Antibody recognition of a DUF6916 family protein

The only tryptophan of the target, a DUF6916 family protein from Pseudoalteromonas, lay in a site that combined greasy and polar strand residues with several adjoining loops. An antibody Fv was varied against this surface. Every structure and every effect on binding described here came from a prediction model, and is a plausible estimate rather than a measurement.

Target sequence: MDILKREEIDSLINENLILIDPEGTQVELKVVEVESTILNGDEWDSFHVILEGTEAFHVPQGTYKFAHEKLGEIDMFMSPNSQTEYEIVVSRKRDA

Starting design: VH: QVQLQESGPGLVKPSETLSLTCTVSGGSLSKSYWSWVRQPPGKGLEWIGYIHYGGYTDYNPSLKSRLTISVDMSKSQFSLTLSSATAADTAVYYCARGDLGPAIFQNEYWGQGTLVTVSS VL: DIVMTQSPLSLPVTPGEPASISCRSSQSRNPELLQLFLAWYLQKPGQSPQLLIYLASVRASGVPDRFSGSGSGTDFTLKISRVEAEDVGVYYCMQVLQIPFTFGQGTRLEIK

Modelled complex:
Amino acid sequence: MDILKREEIDSLINENLILIDPEGTQVELKVVEVESTILNGDEWDSFHVILEGTEAFHVPQGTYKFAHEKLGEIDMFMSPNSQTEYEIVVSRKRDA
Amino acid sequence: QVQLQESGPGLVKPSETLSLTCTVSGGSLSKSYWSWVRQPPGKGLEWIGYIHYGGYTDYNPSLKSRLTISVDMSKSQFSLTLSSATAADTAVYYCARGDLGPAIFQNEYWGQGTLVTVSS
Amino acid sequence: DIVMTQSPLSLPVTPGEPASISCRSSQSRNPELLQLFLAWYLQKPGQSPQLLIYLASVRASGVPDRFSGSGSGTDFTLKISRVEAEDVGVYYCMQVLQIPFTFGQGTRLEIK
């Protein structure tokens, strides 16, 4: 499983990612914010991403495939903040 | 410093609505998760539900049909109502807060807890 | 529902000795995911719970380094390298991967 890198997602602010559910349904989510967490540093790579959808759909919490020309396809856990706003958090220990 | 304080009636009659408020002081209210957790006397912890700063809620399915969690950002308060109370709802009720950070739904800040007794 | 099972439920410890508490989940379809959603809490006598460990292994702010968390898949461990009197209380693991979020039954640590 590929891991989303901070610099890749930074380059996509204001662009749409395609979310693909297990049944093949696709929706667009716009990347609106990328910020490091307090855990980010020499030992941890840690950041969160805020995504925006529309009132036309709602995505429940879960792991989904995300697609973009610059990313290919990557699986990410996403949880909703509101009807239209979602977050992804990446926290992983850096290689020693 | 973020501080949380639960308030509400300590005694609730069966079939009536249990209502609690958590008042938050210190820190920003944005990008936070607010949770309710309860503990029956002498027993373990049970998660009730949460509300996200964007208004999204999720509830323990065992309570969902009776439960409402809401937030009033202008008063720095979030609240719990649990309708049709029974003796099984007797517990210490805690409010808790986690901020958006390296892990979702971590409960970094807790209120002191308030005992609610459901009895005739 | 994910059931979190702790052992032991009662843990008498001599001061200065190590302690170890186990937490096991009832299911994990993605074993690597649960460690991202696993936390440990301590409830001291008469107090509210306090966060000790998140992401299964990261100490919360202000938590002494005698506390450590480890594990993956369905099996997680909290260790105290040298128990002190202030460590008395009930320890809970908690998963936040799946609704309802659930705690273990608690492990009561006492000084003997």

Numbering runs sequentially along each chain. Antibody residues are marked VH or VL, and unmarked residues belong to the target. At the start, VL Leu55 and VL Val58 rested against the tryptophan, Trp44, while CDR-H3 reached Thr37, Leu39, His48, Phe77 and Val89, and CDR-H2 gathered around Asn81. Each variant was made from the best design so far and compared with it.

The first mutation, VH Gly54Lys, replaced a CDR-H2 glycine that only grazed the target's Asn81 and Ser82. It was predicted to be beneficial and was carried forward. The lysine lay along Asn81 and Glu85 and formed a salt bridge with the latter. Pairing with this carboxylate probably outweighed the loss of a hydrogen bond between VH Tyr33 and Glu87.

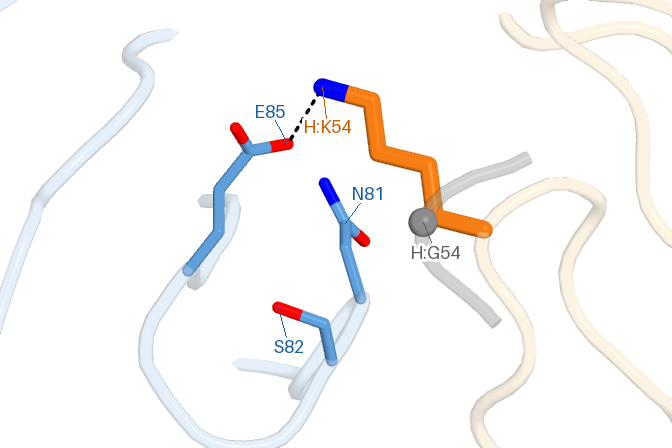
VH Gly54Lys, with the old residue in gray, the new one in orange and target Asn81, Ser82 and Glu85 in blue. Each close-up shows one of several predicted models, with close polar atoms joined by dashes; the description keeps to bonds found in a majority of the models.

In CDR-L1, VL Arg29Glu reversed the charge of a residue that hydrogen-bonded to the backbone of Thr63. The predicted effect was neutral, and arginine stayed. Glutamate found no lasting partner, while VH Phe105 gained contact with Ser79. The arginine's bond apparently contributed little.

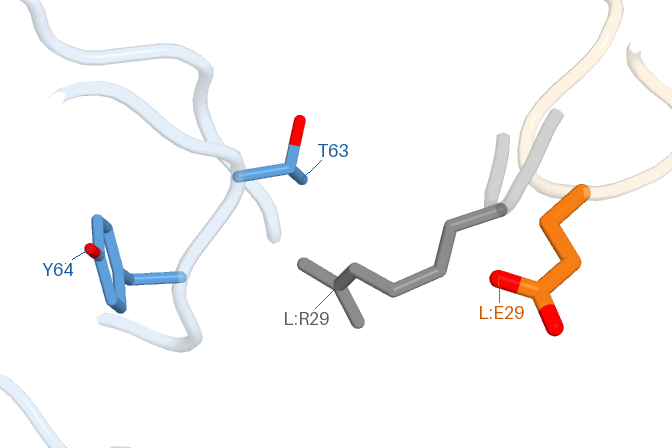
VL Arg29Glu beside target Thr63 and Tyr64.

The next variant combined VH Gly101Tyr in CDR-H3 with VL Glu32Tyr in CDR-L1. The glycine had brushed Thr37 and Val89, and the glutamate had hydrogen-bonded to the backbone of Met1. The pair was predicted to bind far worse and was dropped. The antibody could no longer be placed reliably on the target. A large ring may not have fitted where glycine had been, but the two mutations were not tested separately.

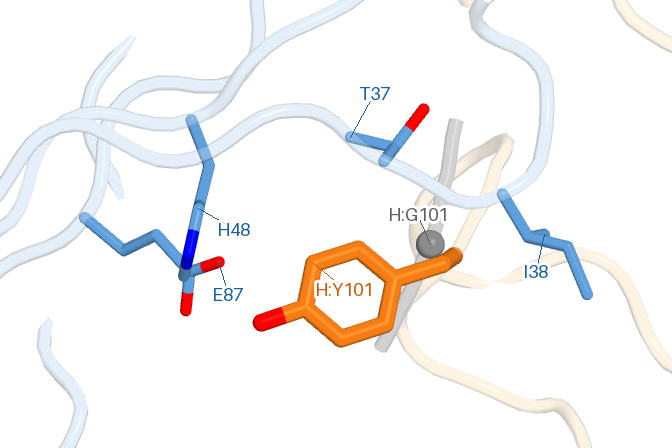
VH Gly101Tyr with target Thr37, Ile38, His48 and Glu87.

VL Arg29Ser put a small polar residue in place of the arginine that reached the Thr63 backbone. Predicted binding was about the same, and the variant was not adopted. Serine made no persistent contact, although its neighbour VL Asn30 settled against Thr63. With two such different replacements tolerated, the position seemed peripheral.

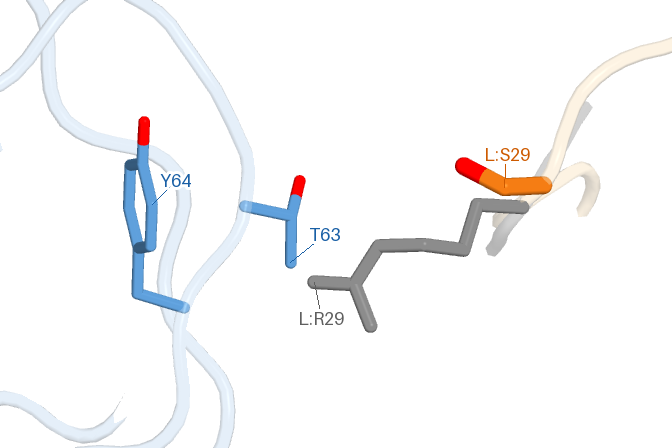
VL Arg29Ser beside target Thr63 and Tyr64.

A framework mutation, VL Tyr54Trp, enlarged a ring that had only just reached Leu39. This was predicted to be deleterious, so tyrosine was retained. The indole did lie against Leu39, and VH Tyr56 and VH Pro102 gained contacts with Ser82 and Ile38, respectively, but VL Leu33 left Thr63. Such scattered changes suggested that the extra bulk had shifted the fit of the whole Fv.

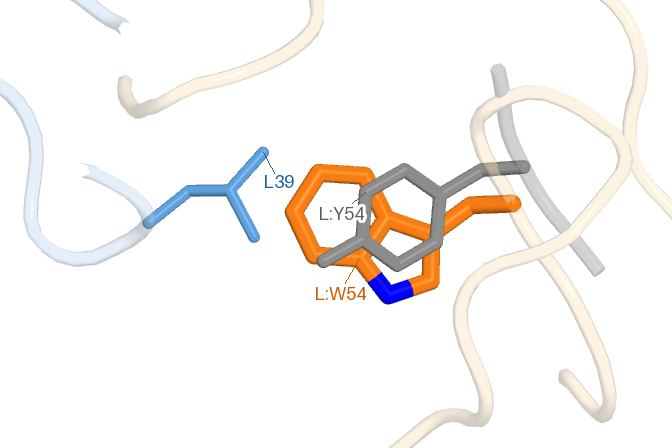
VL Tyr54Trp next to target Leu39.

VH Pro102Val was tried together with VL Phe101Asp. The CDR-H3 proline had rested on Thr37 and Leu39, its backbone hydrogen-bonded to Ser91, and the CDR-L3 phenylalanine had leaned on Gln61. The variant was predicted to bind worse and was set aside. Valine contacted Ile38 and Leu39 without the Ser91 bond, and aspartate scarcely reached Gln61, which VH Phe105 now touched. Losing either the rigid proline or the aromatic ring could have been responsible.

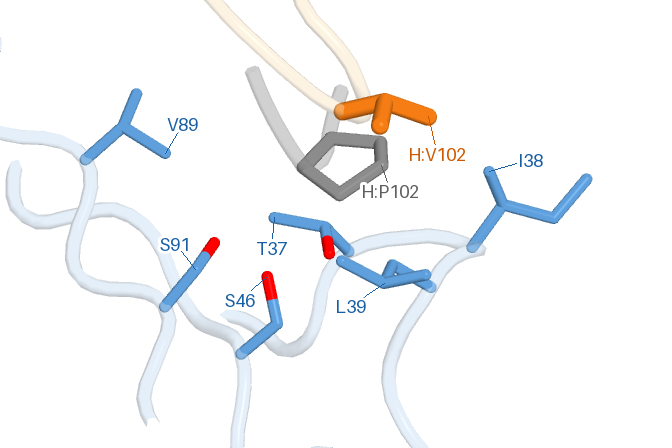
VH Pro102Val among target residues including Thr37, Ile38, Leu39 and Ser91.

VH Tyr56Leu altered a CDR-H2 residue that contacted His58, Pro80 and Asn81 and shared a main-chain hydrogen bond with Asn81. Binding was predicted to worsen, and the mutation was not kept. Leucine touched Pro80, Asn81 and Ser82 but lost both His58 and the hydrogen bond. A flat ring may have seated the two backbones together better than a branched side chain could.

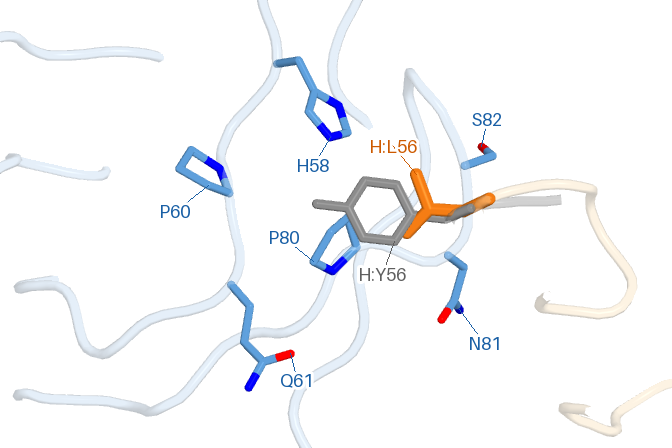
VH Tyr56Leu with nearby target residues, including His58, Pro80, Asn81 and Ser82.

With VL Phe101Met, a flexible chain replaced the ring lying against Gln61. The exchange was predicted to be neutral, leaving the best design so far unchanged. Methionine did not engage the target consistently, which implied that the phenylalanine's nonpolar contact with this polar residue was worth little.

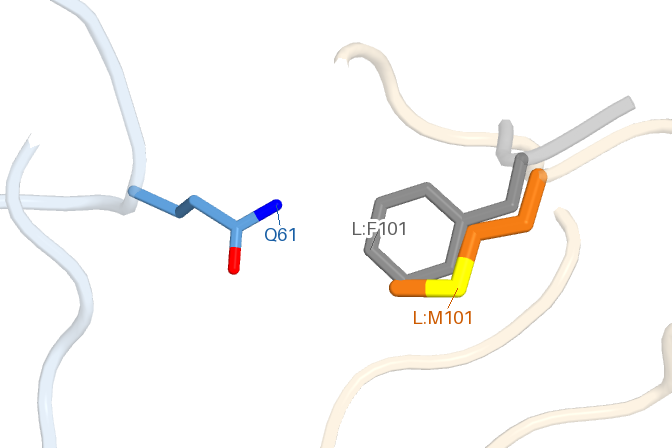
VL Phe101Met near target Gln61.

Another variant joined VL Leu36Met to VL Phe101Tyr. The leucine, in CDR-L1, had made glancing contact with Ser91, while the phenylalanine lay against Gln61. Together they were predicted to be beneficial, and both entered the best design so far. Methionine fitted against Val90 and Ser91, and tyrosine hydrogen-bonded to Gln61. New hydrogen bonds also linked VH Tyr50 to Gln61 and VL Asn30 to Asp75, although VH His52 lost its bond to the Asn81 backbone and VL Leu33 parted from Thr63. The methionine's reach and the tyrosine's hydroxyl were both plausible contributors, but neither was isolated.

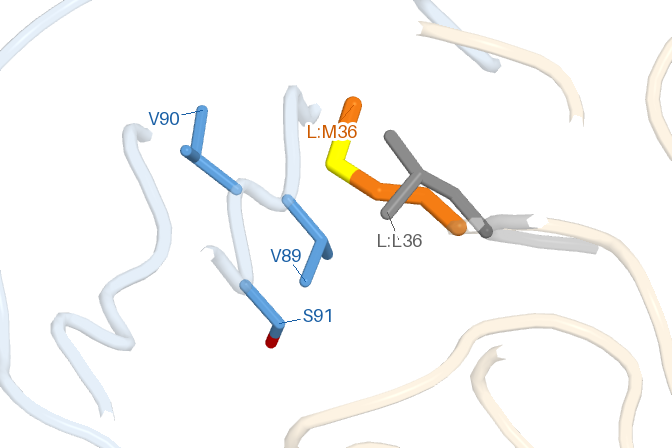
VL Leu36Met alongside target Val89, Val90 and Ser91.

VH Gly101Val added a branched side chain where glycine had lightly touched Thr37 and Val89. Predicted to bind worse, this variant was discarded. Valine contacted Thr37, His48 and Val89, VH Leu100 reached Glu87, and VH Tyr56 recovered a main-chain bond to Asn81 that had lapsed. However, VH Pro102 lost Thr37, and the bond from VL Asn30 to Asp75 broke. The valine probably gained its contacts by crowding its neighbour or straining a loop shape suited to glycine.

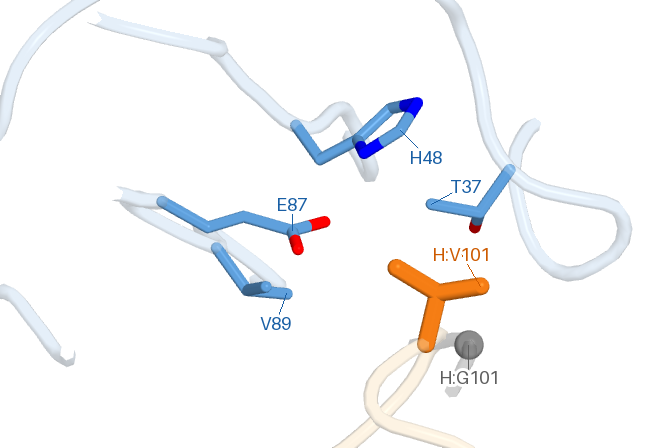
VH Gly101Val with target Thr37, His48, Glu87 and Val89.

VH Tyr56His substituted a smaller ring for the tyrosine, which in the best design so far touched His58, Pro80 and Asn81 without the main-chain bond. This variant was predicted to bind better and was adopted. Histidine gave up His58, held Pro80 and Asn81, and restored the backbone pairing with Asn81; elsewhere VL Asn30 lost its bond to Asp75. Read alongside the leucine variant, this suggested that a planar side chain allowing the backbones to pair mattered more than reaching His58.

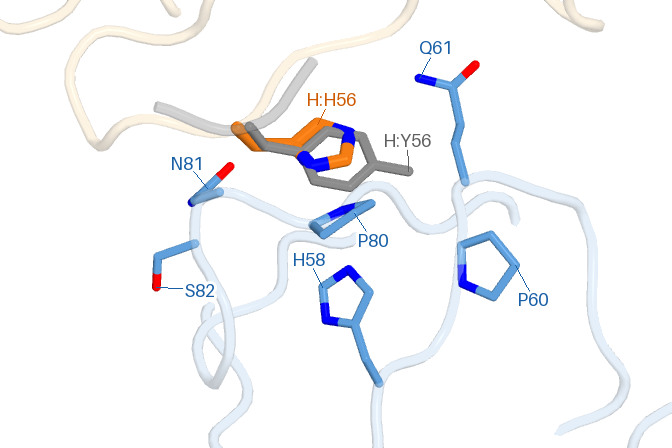
VH Tyr56His with nearby target residues, including His58, Pro80 and Asn81.

In CDR-H3, VH Pro102Leu replaced the proline nestled against Thr37 and Leu39. The predicted effect was deleterious, and proline remained. Leucine contacted Ile38 instead, VH Gly101 formed a main-chain bond with that residue, and VL Val58 lost Leu39. As in the variant with valine here, contact moved from Thr37 toward Ile38, so the proline ring probably held the loop in a more favorable position.

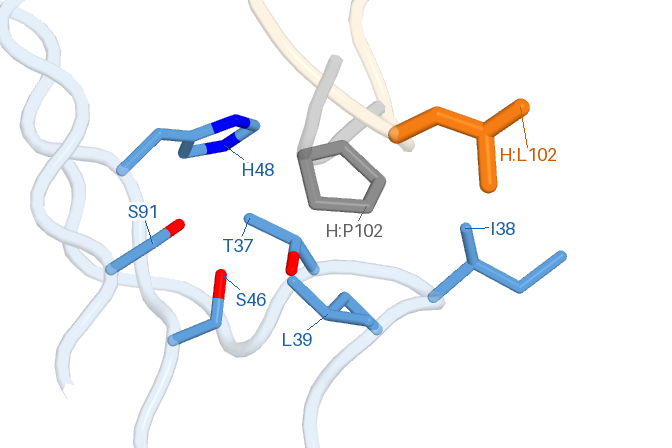
VH Pro102Leu among target residues including Thr37, Ile38 and Leu39.

The reversion VH His56Tyr was paired with VH Asp58His, also in CDR-H2. The outgoing histidine had touched Pro80 and Asn81 and paired backbones with the latter, while the aspartate had skimmed Gln61. The combination was predicted to be strongly deleterious and was rejected. Tyrosine hydrogen-bonded to the target's His58 and spread over Pro80, Asn81 and Ser82, and the new histidine met Gln61 and Pro80. Yet the backbone pairing vanished, VH Tyr50 lost a hydrogen bond to Ser79, and VH Lys54 no longer lay closely along Asn81 and Glu85. Two larger side chains may have pushed the loop out of its seat.

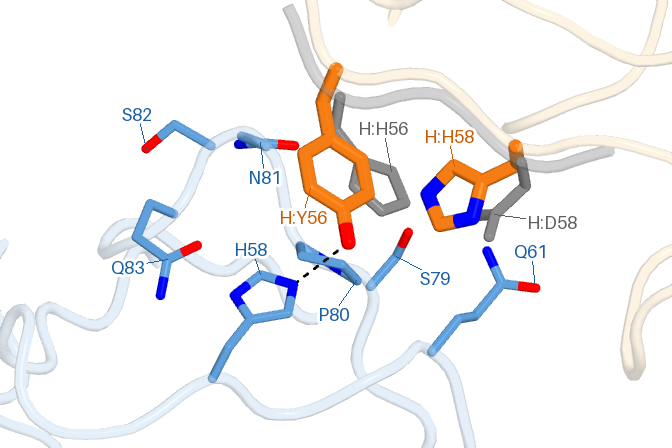
VH His56Tyr and VH Asp58His with target His58, Gln61 and Ser79 through Gln83.

VH Tyr33Arg in CDR-H1 and VH Ala103Pro in CDR-H3 changed two residues that then had no regular contact with the target. The variant was predicted to bind much worse, and neither mutation was kept. Arginine only approached Gln61 and Ser79, while the new proline met Val89. VL Leu55 gained Leu39, but VH Pro102 lost it, and VH Tyr50 lost its bond to Ser79. Either the added charge or a second consecutive proline might have disturbed these neighbours.

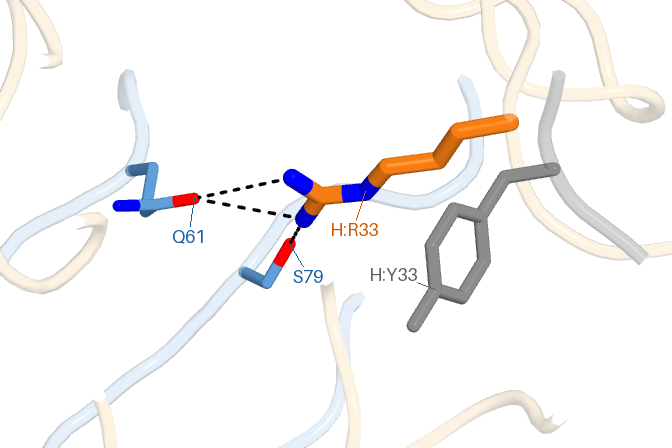
VH Tyr33Arg near target Gln61 and Ser79.

VL Leu55Asp placed a carboxylate in CDR-L2, where leucine had rested against Trp44 and Ser91. Predicted binding was far worse, and leucine was retained. No dependable model of the complex emerged, so new contacts could not be assigned. The likely cost was the loss of a nonpolar partner for the indole, together with the penalty of removing water from a charged group.

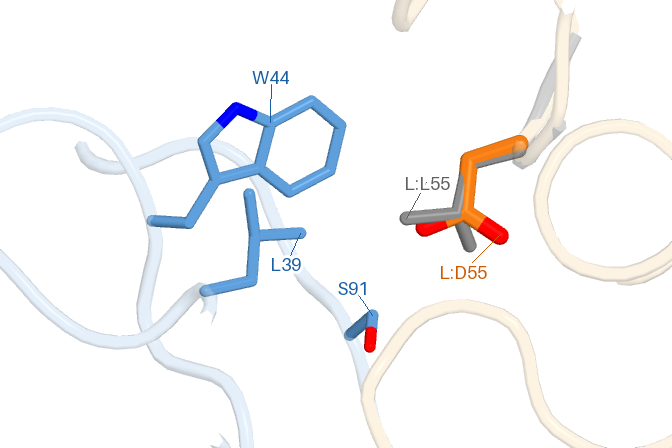
VL Leu55Asp, overlaid on the earlier design's pose, with target Leu39, Trp44 and Ser91.

VH Gly101Asp and VH Pro102Gln were introduced side by side. By this stage the glycine backbone hydrogen-bonded to His48, and the proline still covered Thr37 and Leu39. The pair was predicted to be highly deleterious and was abandoned. Both new residues engaged Ile38, aspartate through a main-chain bond and glutamine by packing, while VH Ala103 took over Thr37 and Leu39. VH Ile104 lost Val89, VH Phe105 lost Ser79, and VL Val58 lost Leu39. The loop appeared to have slipped along the surface, though the share of each mutation was unknown.

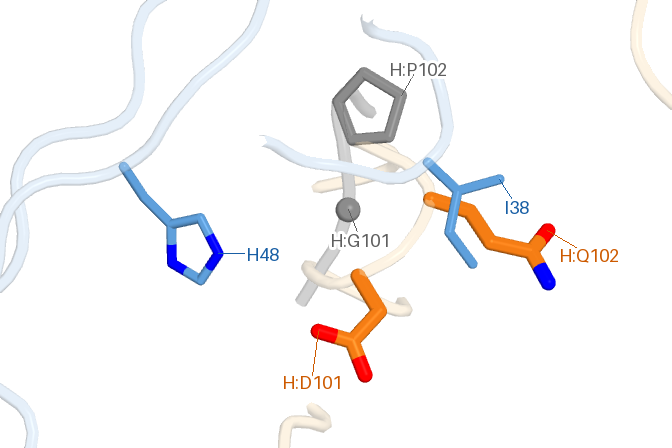
VH Gly101Asp and VH Pro102Gln with target Ile38 and His48, the earlier binder superimposed on the new pose.

At the base of CDR-H3, VH Gly98Asn gave a side chain to a residue without sustained target contact. It was predicted to bind far worse, so glycine stayed. Asparagine did not engage the target either, but VH Pro102 came away from both Thr37 and Leu39. The effect was presumably indirect, with glycine permitting the loop conformation that positioned the proline.

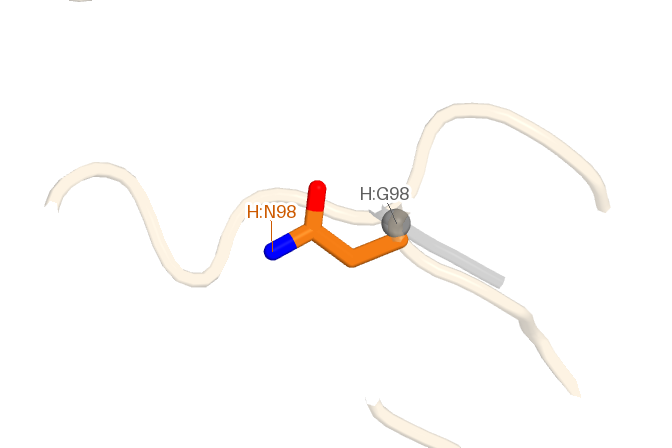
VH Gly98Asn, with no target residue near enough to show.

VH Leu29Met exchanged one nonpolar residue for another at a CDR-H1 position with no stable hold on the target. It was predicted to be neutral and was not taken up. Methionine likewise stayed out of the interface. VH Tyr33 regained its bond to Glu87, while VH Phe105 lost Ser79 and VL Val58 lost Leu39, changes that may have offset one another.

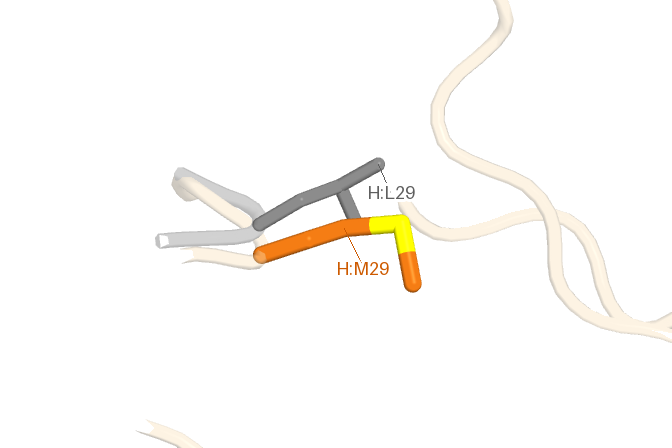
VH Leu29Met, with no target residue within drawing distance.

The best design overall carried VH Gly54Lys, VH Tyr56His, VL Leu36Met and VL Phe101Tyr. It was predicted to bind far better than the starting antibody, and its interface was modelled with confidence.

Final design: VH: QVQLQESGPGLVKPSETLSLTCTVSGGSLSKSYWSWVRQPPGKGLEWIGYIHYKGHTDYNPSLKSRLTISVDMSKSQFSLTLSSATAADTAVYYCARGDLGPAIFQNEYWGQGTLVTVSS VL: DIVMTQSPLSLPVTPGEPASISCRSSQSRNPELLQMFLAWYLQKPGQSPQLLIYLASVRASGVPDRFSGSGSGTDFTLKISRVEAEDVGVYYCMQVLQIPYTFGQGTRLEIK

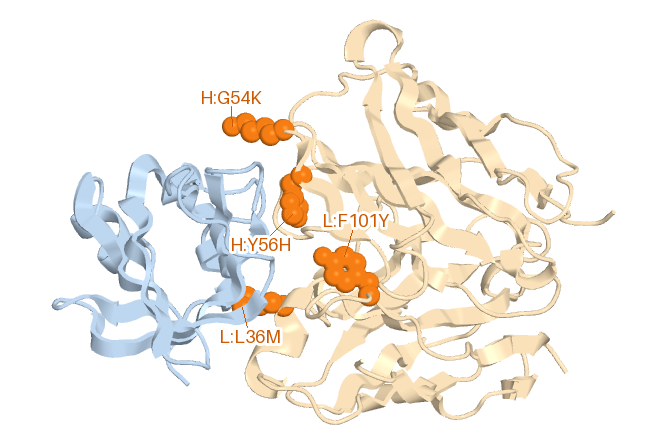
The final complex, with the target in pale blue, the antibody in pale orange and the side chains that differ from the start as orange spheres.

On the polar part of this target, the predictions favored well-matched partners of modest bulk. These were lysine at VH 54 opposite Glu85, and a compact ring at VH 56 that lay on Pro80 and allowed backbone pairing with Asn81, which VH His52 also held. Tyrosines at VH 50 and VL 101 supplied hydrogen bonds to Gln61, the latter favored jointly with methionine at VL 36 against Val90 and Ser91. On the greasy part, the favored design kept nonpolar side chains: VL Leu55 and VL Val58 at Trp44, VH Pro102 at Thr37 and Leu39, VH Ile104 at Val89, and VH Phe105, VL Phe37 and VL Leu97 around Phe77. Of these, only VL Leu55 and VH Pro102 were probed by mutation.

The predictions disfavored an acidic residue against Trp44, a larger ring at VL 54, leucine at VH 56, and added bulk at VH 56 and VH 58 together, while VL 29 and VH 29 tolerated the replacements tried. Most consistently, they favored preserving the shape of CDR-H3, with glycine at VH 98 and VH 101 and proline at VH 102, even where a larger side chain offered new contacts.